Fitting an antibody to a DUF1330 protein

How can an antibody cover greasy side chains while satisfying the polar groups beside them? That is the problem on this DUF1330 domain-containing protein from Pseudomonas, where methionines and phenylalanines share a site with glutamine, asparagine and arginine. Burying the first kind is generally rewarding, but burying the second without a partner has a cost.

Target sequence: MKLNVISEAHQPSPVSAVVLDGRVSQPMFGELDVRRLQLSPAVDGQPGVQVTGVKQDLARWAEVQGPTMLVAFQFQAPDASDNADALARYVADREPALTRHGGRVVISAVTERGEQWSFDGFEIIEFPSADTVGQLMQDPDYRNRTAASSAVFGGAFAMAPIQAA

Starting antibody Fv, heavy and light variable domains: VH: EVQLQESGAELVRPGTSVKMSCKAAGYTYALDFIGWVKQRPGHGLEWIGDILYFNGAANYNEKFKGKATLTADTSSSTAYMQLSSLTSEDSALYYCARFDPIDLSNLPYWGQGTLVTVSA VL: DIVMTQSPASLSASVGETVTITCRASENIEDDLTWYQQKQGKSPQLLVYNVDYLAEGVPSRFSGSGSGTQFSLKINSLQPEDFGSYYCQHYYNLQMTFGTGTKLEIK

The two are predicted to dock like this:
Amino acid sequence: MKLNVISEAHQPSPVSAVVLDGRVSQPMFGELDVRRLQLSPAVDGQPGVQVTGVKQDLARWAEVQGPTMLVAFQFQAPDASDNADALARYVADREPALTRHGGRVVISAVTERGEQWSFDGFEIIEFPSADTVGQLMQDPDYRNRTAASSAVFGGAFAMAPIQAA
Amino acid sequence: EVQLQESGAELVRPGTSVKMSCKAAGYTYALDFIGWVKQRPGHGLEWIGDILYFNGAANYNEKFKGKATLTADTSSSTAYMQLSSLTSEDSALYYCARFDPIDLSNLPYWGQGTLVTVSA
Amino acid sequence: DIVMTQSPASLSASVGETVTITCRASENIEDDLTWYQQKQGKSPQLLVYNVDYLAEGVPSRFSGSGSGTQFSLKINSLQPEDFGSYYCQHYYNLQMTFGTGTKLEIK
Repeated sequence: MKLNVISEAHQPSPVSAVVLDGRVSQPMFGELDVRRLQLSPAVDGQPGVQVTGVKQDLARWAEVQGPTMLVAFQFQAPDASDNADALARYVADREPALTRHGGRVVISAVTERGEQWSFDGFEIIEFPSADTVGQLMQDPDYRNRTAASSAVFGGAFAMAPIQAA
Repeated sequence: EVQLQESGAELVRPGTSVKMSCKAAGYTYALDFIGWVKQRPGHGLEWIGDILYFNGAANYNEKFKGKATLTADTSSSTAYMQLSSLTSEDSALYYCARFDPIDLSNLPYWGQGTLVTVSA
Repeated sequence: DIVMTQSPASLSASVGETVTITCRASENIEDDLTWYQQKQGKSPQLLVYNVDYLAEGVPSRFSGSGSGTQFSLKINSLQPEDFGSYYCQHYYNLQMTFGTGTKLEIK
């Protein structure tokens, strides 16, 4: 998979076969200079940042009805060979609390960094409503498990709404 | 580079209330938690509670329910704590602190503290 | 409720010495332990998180260790700026608990 990133300073090139196309809003946390994200199959000569999904249900993107959050992050040790496994473990450990509040992972992925993308990975998570985002943040099982997340994540971290373009 | 600026020292009488503020210099995100911590000589650090800006939801240490009331205003990047029915046991230094945004279990950023003195 | 007990409550040491401060939790808290340093007249400062990860700007002479119910903070080759109070802390089930504190004084 390839991630095409569009910012204020970067004009998009046409990309065919897009499987996820999302418009990114003002960040709710951190710094993120991204206006639009597009995921497409990797083909020779296609620009974009390499993406490796550790959990994904991309068919769900077309059916999203509630608020959706983009989470962009850097790993604590960006060159560690086990970062994809660490992300997968974190996602699995979070799953009970996320599911309790109706949250649903569209994708959790490791990325390469690129000229327009300074992060090591991202997630896109659907929620039933804006209220459920706050309810998850106040869930003791979620907050108890996020102590482990600082062993995996350590650099930049940003969160912003994202919606179907 | 986040700095928390707390309101100034308060000298108040027993039985009254006091409201203190904690303003973030720079910016505050909707998903930030602000915690409040009491310190008296000989009692160490006591957690009072925390608040999420996004929905104003607060969690309290049971010992401080009815004593402390937490509120927040995202538009001004300011969190507030009100202490009611003041007694000499409430004389203390009160810190606000910002939770780590990833971990949500530790406090990397602290204000300078608000000294409250309850005196007849 | 979890009780966090530190020992010693007070410690005198000289510059250049190595000291160890302990924190005991009343029940298993896995690796959810944080250390703060508080110098006289200053706010607490984050020192160590998740048992053994140093906060930004913390010198490598500090190290944390332990798991479960018993944890330690070690300070190698004490410097004048290391004297003050140290607190361990745990957060669980929407409740934050601080340790009883250890005062480190110059001998």

Numbering runs sequentially along each chain. Antibody residues are marked heavy or light, and unmarked ones belong to the target. Every structure and binding verdict here comes from prediction rather than experiment.

Initially, heavy CDR1 lies against the loop around Met28, heavy CDR2 and light CDR3 meet the helical stretch from Gly134 to Asn144, and heavy CDR3 reaches Phe153 and Phe157. Each trial modifies the incumbent, the best design so far.

1. Problem: Which way, if any, does binding move with tyrosine in place of heavy Leu31, leucine in place of light Tyr91 and aspartate in place of light Asn93? Solution: Predicted binding stays about level, and the incumbent remains. The new tyrosine keeps Met137 but trades Met28 and Met159 for Val133. The light replacements give up hydrogen bonds to Arg143 and Asn144, suggesting that neither bond is essential.

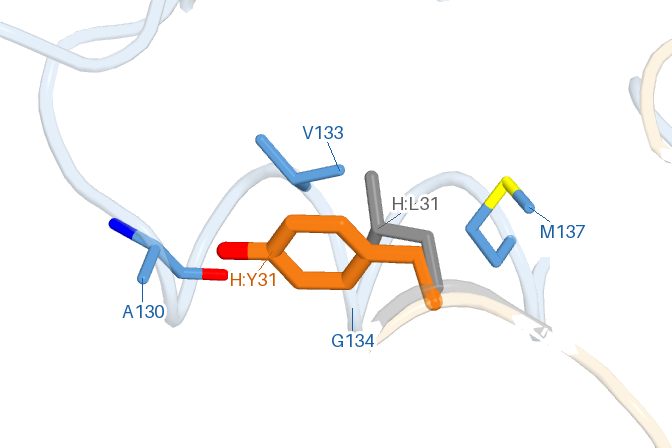
Tyrosine in place of heavy Leu31 near Val133 and Met137, with the old binder overlaid on the new pose: old side chain gray, new orange, target blue. Dashes in these pictures mark polar contacts in a single prediction; the text counts only contacts that most of the models share.

2. Problem: Should we expect weaker binding with valine in place of heavy Tyr29, phenylalanine in place of heavy Asp50 and proline in place of heavy Ser105? Solution: Yes, far weaker in the prediction, which finds no reliable pose. In the incumbent, heavy Tyr29 covers Met28, Phe29 and Gly30, and heavy Asp50 forms a salt bridge with Arg143. Losing either could matter, as could stiffening heavy CDR3.

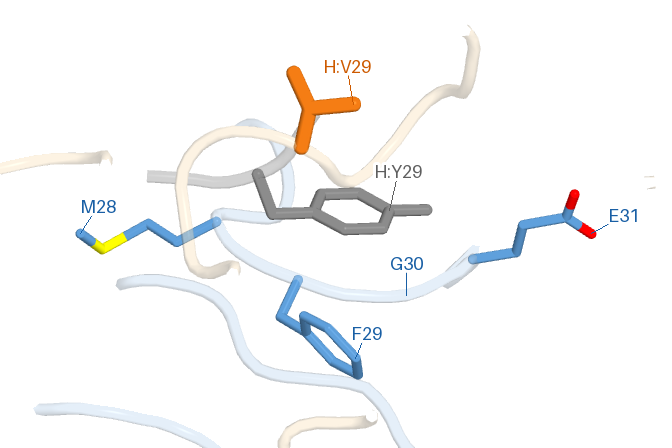
Valine in place of heavy Tyr29, overlaid on the earlier pose near Met28, Phe29 and Gly30.

3. Problem: What is the likely effect of phenylalanine in place of heavy Leu31, tyrosine in place of heavy Leu52 and threonine in place of heavy Ser105? Solution: Predicted binding falls sharply, and the model cannot place the antibody with confidence. Heavy Leu52 normally rests on Gly134 and Gln138, while heavy Ser105 has no regular partner. Suspicion therefore falls on the lost leucines, whose fit the rings may not reproduce.

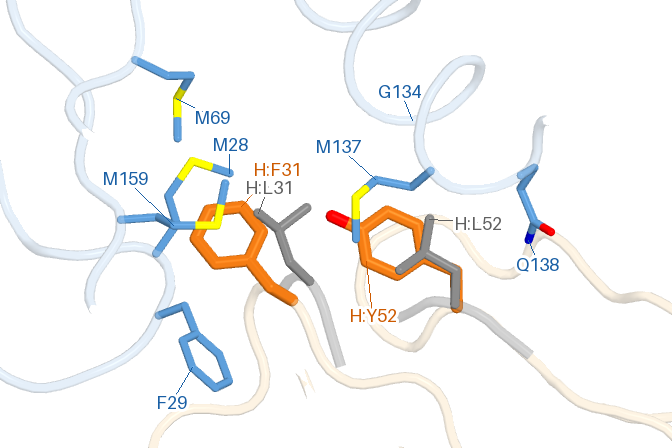
Phenylalanine and tyrosine in place of heavy Leu31 and Leu52, overlaid on the earlier pose near Met28, Gly134 and Gln138.

4. Problem: Is recognition compromised by asparagine in place of heavy Leu52, leucine in place of heavy Ala57 and asparagine in place of light Tyr91? Solution: Yes, severely, according to a prediction with no settled pose. Both heavy positions originally touch Gln138, heavy Ala57 through a backbone hydrogen bond as well, and light Tyr91 lies on Arg143. Disturbing both patches together may be too much.

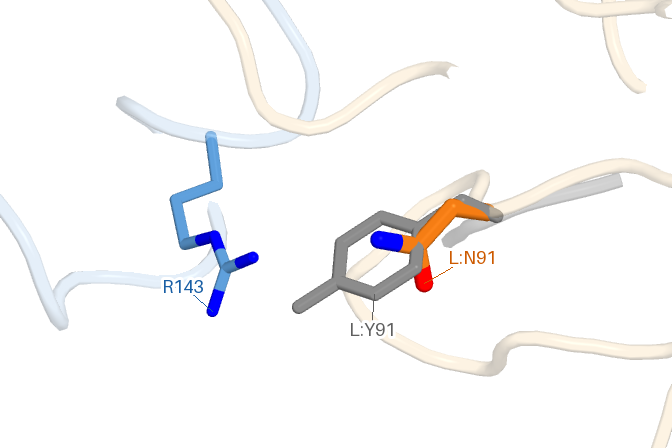
Asparagine in place of light Tyr91, overlaid on the earlier pose beside Arg143.

5. Problem: Does binding survive threonine in place of heavy Ser105 and phenylalanine in place of light Tyr91? Solution: Yes, predicted binding is essentially intact, though the incumbent stays. Phenylalanine still rests against Arg143 without the hydrogen bond, so the hydroxyl looks dispensable. Threonine only grazes Arg143 and Arg145, and its apparent harmlessness points further toward the leucine replacements in trial 3.

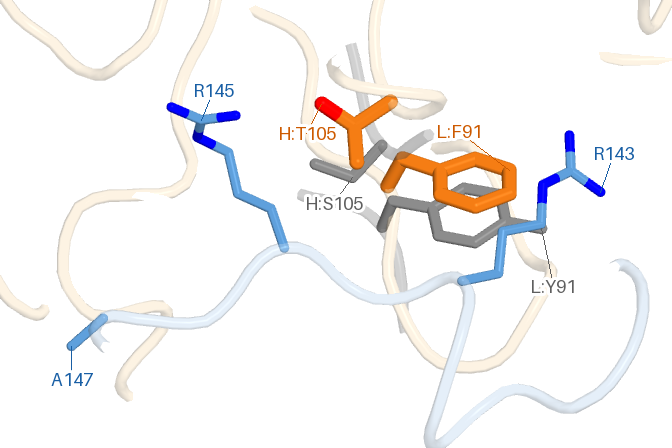
Phenylalanine in place of light Tyr91 and threonine in place of heavy Ser105, with Arg143 and Arg145.

6. Problem: Where does binding go with isoleucine in place of heavy Phe54, valine in place of heavy Ile102 and glutamate in place of heavy Asp103? Solution: Downward, in the prediction. Isoleucine keeps Met28 but loses Ala130 and Gly134. The shorter valine loses Phe157 and scarcely reaches Phe153, and glutamate drops the hydrogen bond to Ser150. Thinner hydrophobic packing is a plausible cause.

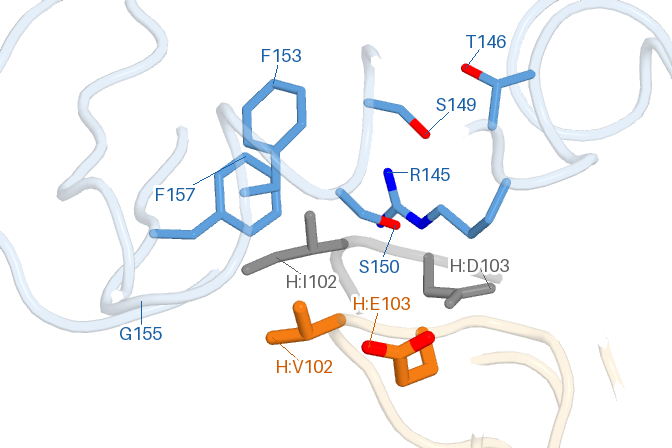
Valine and glutamate in place of heavy Ile102 and Asp103, with Arg145, Ser150, Phe153 and Phe157.

7. Problem: Should binding be worse with serine in place of heavy Ala30, isoleucine in place of heavy Leu31 and histidine in place of heavy Phe33? Solution: Yes, it is predicted to be much worse, with no trustworthy pose. The original residues bond to the Met28 backbone and cover Met137, Gln138 and Arg143. Altered branching and a smaller, more polar ring may spoil that fit.

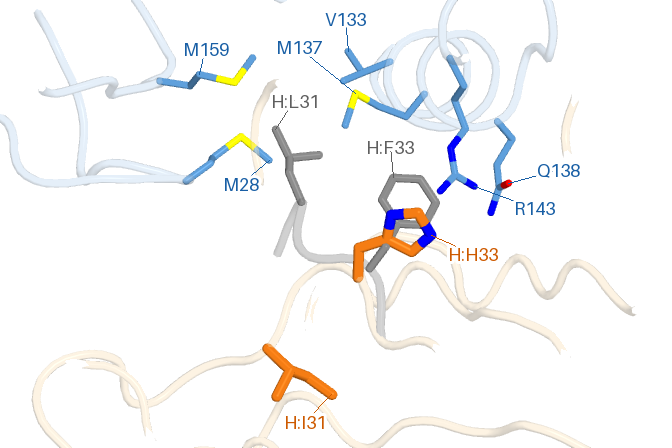
Isoleucine and histidine in place of heavy Leu31 and Phe33, overlaid on the earlier pose near Met28, Met137 and Arg143.

8. Problem: What are glutamate in place of light Asp32 and methionine in place of light Tyr92 likely to do? Solution: They diminish predicted binding. Glutamate reaches Asn144, where aspartate had no lasting contact, but methionine only brushes the residue that tyrosine lay against. A flexible chain may substitute poorly for a flat ring here.

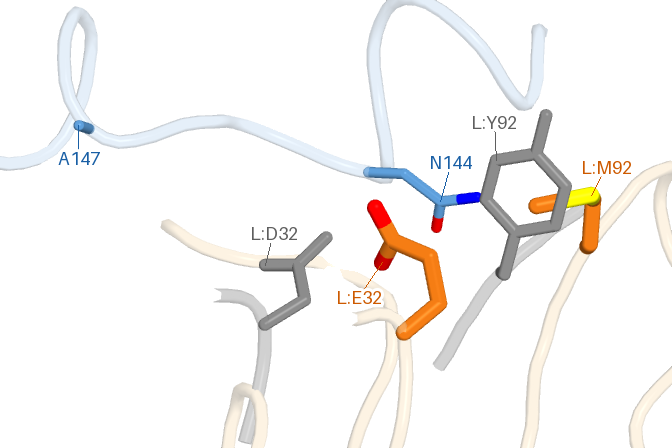
Methionine and glutamate in place of light Tyr92 and Asp32, with Asn144 and Ala147.

9. Problem: Does recognition suffer with isoleucine in place of heavy Pro101 and aspartate in place of light Leu94? Solution: Yes, predicted recognition weakens. Isoleucine retains the contact with Phe29, but aspartate loses leucine's hold on Pro140, whose nonpolar ring offers a charge little. Removing proline may also loosen heavy CDR3.

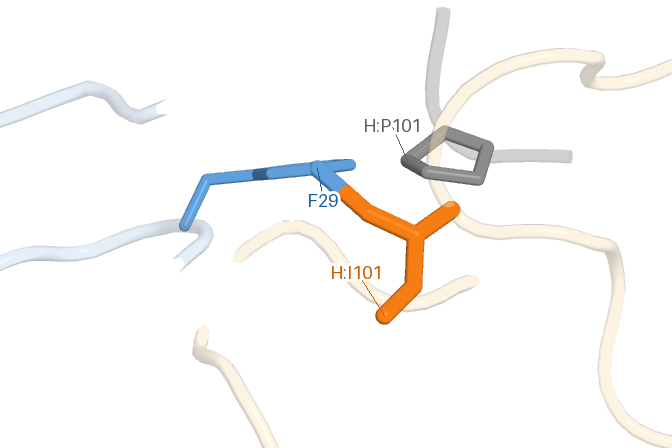
Isoleucine in place of heavy Pro101, beside Phe29.

10. Problem: Does binding hold up with methionine in place of heavy Tyr27, glutamine in place of light Tyr49 and glutamine in place of light Asn93? Solution: Yes, predicted binding is about unchanged, so the incumbent stands. Light Gln49 loses Ser150, while light Gln93 keeps the backbone hydrogen bond to Asn144 and adds Pro140. Methionine merely skims Glu31. These changes may be minor or may cancel.

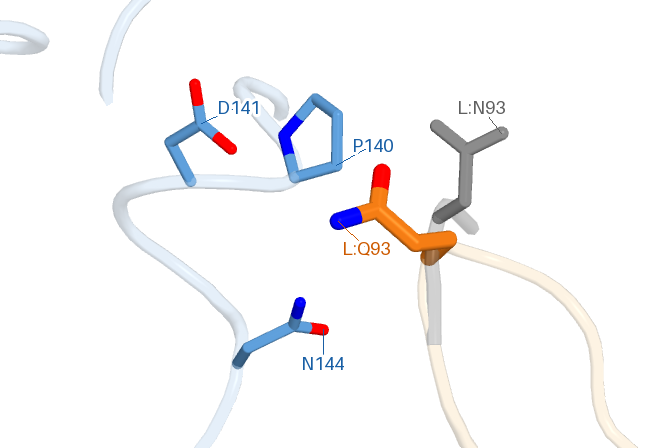
Glutamine in place of light Asn93, with Pro140 and Asn144.

11. Problem: In what direction, if any, do serine in place of heavy Ala30 and isoleucine in place of light Asp32 move binding? Solution: Upward, the model predicts, and both enter the new incumbent. Serine preserves the backbone hydrogen bond with Met28. Isoleucine adds packing against Arg145, whose long side chain offers nonpolar surface as well as charge. That contact may explain the gain, although neither replacement is tested alone.

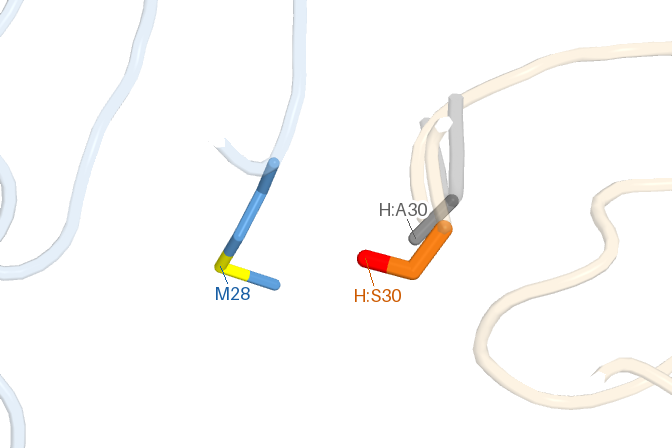
Serine in place of heavy Ala30, beside Met28.

12. Problem: Would binding fall behind the incumbent's with isoleucine in place of heavy Leu31, glutamate in place of heavy Phe33 and isoleucine in place of heavy Pro101? Solution: Yes, predicted binding is worse. Glutamate forms a salt bridge with Arg143, but heavy Asp50 loses its own, and the ring's packing on Met137 and Gln138 disappears. The pose shifts, breaking backbone hydrogen bonds to Met28 and Gln138. Gains, including heavy Ile101 reaching Phe157, apparently cannot compensate.

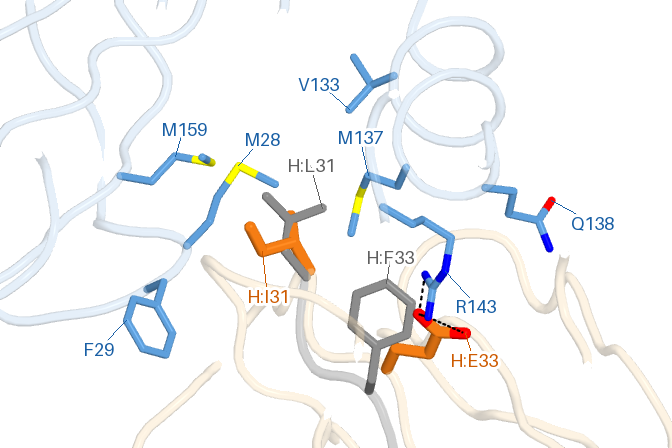
Isoleucine and glutamate in place of heavy Leu31 and Phe33, with Met28, Met137 and Arg143.

13. Problem: What should we expect from aspartate in place of heavy Ser30 and tyrosine in place of heavy Phe33? Solution: Lower predicted binding. Aspartate keeps the Met28 backbone bond, and tyrosine adds a hydrogen bond to the Met137 backbone while losing Gln138. Elsewhere, packing on Arg143, Arg145 and Gln76 slips, so accommodating the new groups may cost more than it returns.

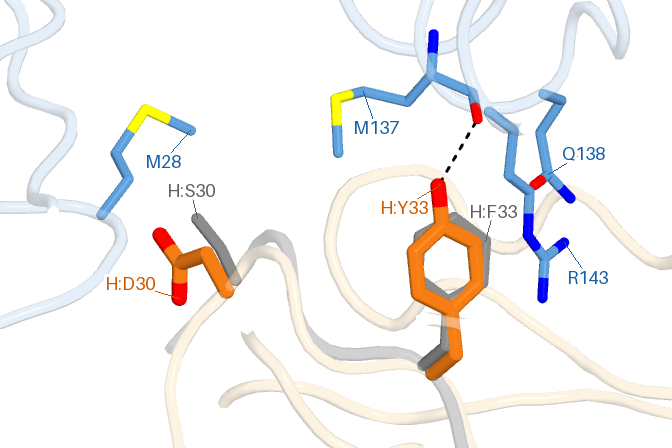
Tyrosine and aspartate in place of heavy Phe33 and Ser30, with Met28, Met137 and Gln138.

14. Problem: Do lysine in place of heavy Leu52 and phenylalanine in place of light Tyr92 compromise recognition? Solution: Yes, predicted recognition collapses, leaving no dependable pose. The light replacement removes only a hydroxyl from the ring beside Asn144. Lysine is the likelier cause, since it brings charge to a nonpolar contact with Gly134, and the other variants lacking this leucine fare as badly.

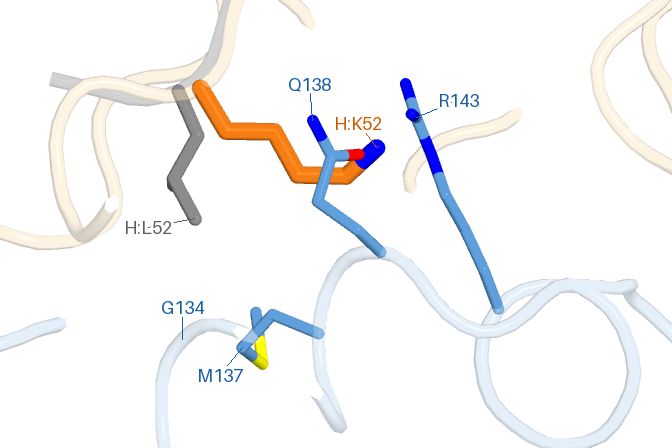
Lysine in place of heavy Leu52, overlaid on the earlier pose near Gly134 and Gln138.

15. Problem: Does binding come through intact with leucine in place of heavy Tyr27 and phenylalanine in place of heavy Leu31? Solution: No, it is predicted to weaken. Heavy Tyr27 has little contact to lose. Phenylalanine keeps the backbone bond to Met28 but forfeits leucine's packing on Met28, Phe29, Met137 and Met159. Size alone seems an insufficient explanation, given the tyrosine tolerated in trial 1.

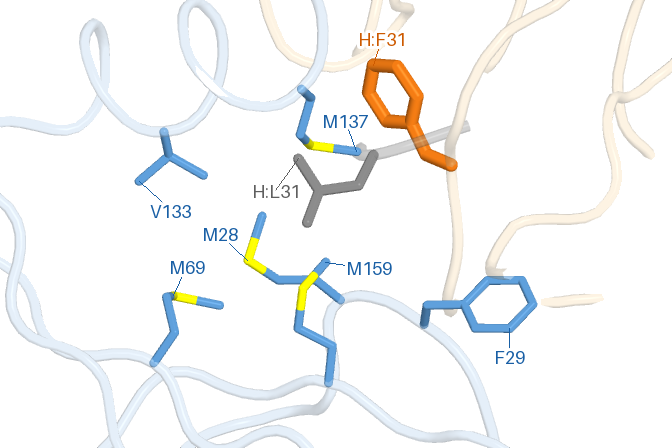
Phenylalanine in place of heavy Leu31, with Met28, Phe29, Met137 and Met159.

16. Problem: Which way does binding move with glutamate in place of heavy Asp50 and phenylalanines in place of heavy Asp103 and Leu104? Solution: Strongly upward in the prediction, and all three join the incumbent. Glutamate maintains the Arg143 salt bridge. Heavy Phe103 exchanges a salt bridge with Arg145 for packing on Phe153, while heavy Phe104 spans Phe29, Met137 and Arg143, bonding to the last through its backbone. Heavy Asn55 gains a hydrogen bond to Gln138. Broader hydrophobic burial plausibly outweighs the lost charge pair.

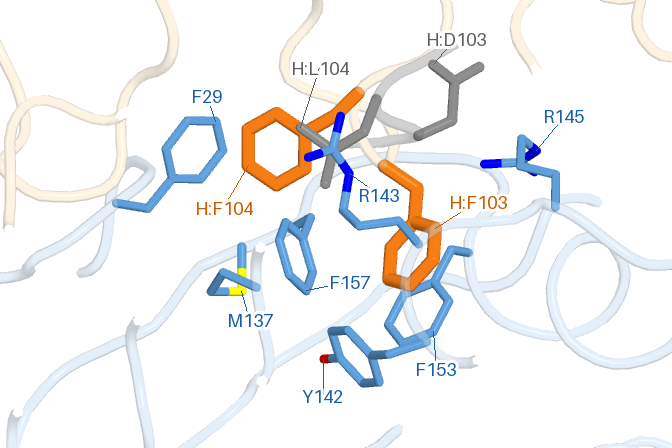
Phenylalanines in place of heavy Asp103 and Leu104, with Phe29, Met137, Arg143 and Phe153.

17. Problem: Should we expect poorer binding with leucine in place of heavy Phe54 and proline in place of heavy Phe103? Solution: No, predicted binding improves, and both are kept. Leucine touches only Met28, proline has no stable target contact, and heavy Phe104 leaves Phe29 and Met137. However, heavy Ile102 gains Tyr90 and regains Phe153, and heavy Asp100 meets Phe29. Proline may help by shaping the loop, something the contacts alone cannot establish.

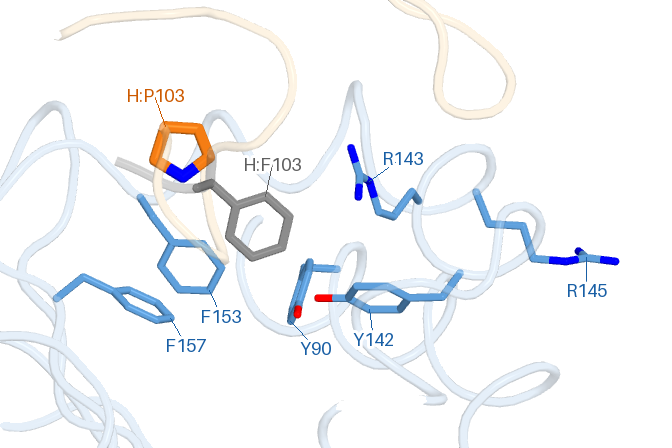
Proline in place of heavy Phe103, with Tyr90, Phe153 and Phe157.

This last incumbent is the best overall, with a confidently modelled interface and far better predicted binding than the start. It carries heavy Ser30, Glu50, Leu54, Pro103 and Phe104, plus light Ile32.

Final sequences: VH: EVQLQESGAELVRPGTSVKMSCKAAGYTYSLDFIGWVKQRPGHGLEWIGEILYLNGAANYNEKFKGKATLTADTSSSTAYMQLSSLTSEDSALYYCARFDPIPFSNLPYWGQGTLVTVSA VL: DIVMTQSPASLSASVGETVTITCRASENIEDILTWYQQKQGKSPQLLVYNVDYLAEGVPSRFSGSGSGTQFSLKINSLQPEDFGSYYCQHYYNLQMTFGTGTKLEIK

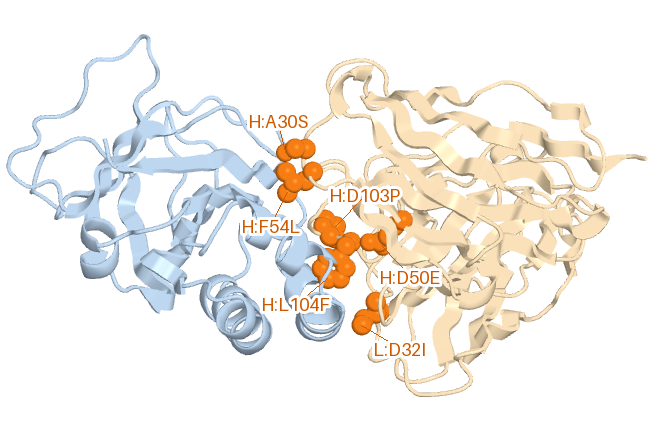
The final complex, target pale blue and binder pale orange, with side chains changed from the start as orange spheres.

So what does this target want? The predictions favor hydrophobic cover: heavy Tyr29 and Leu31 over Met28 and Phe29, heavy Phe33 and Leu52 along Gly134 to Gln138, and heavy Ile102 among Tyr90, Phe153 and Phe157, flanked by prolines. Nonpolar side chains also suit heavy Phe104 and light Ile32 near Ala147, and light Leu94 on Pro140, while light Tyr92 supplies a ring against Asn144.

The favored polar anchors are an acid at heavy position 50 facing Arg143, backbone bonds from heavy positions 30 and 31 to Met28, and hydrogen bonds to Gln138. Light positions 91 and 93 appear more forgiving.

Because replacements come in groups, individual credit remains uncertain. Still, the predictions argue against replacing heavy Leu52, adding polarity at heavy position 33, putting isoleucine or phenylalanine at heavy position 31, or sacrificing established packing for one more polar bond.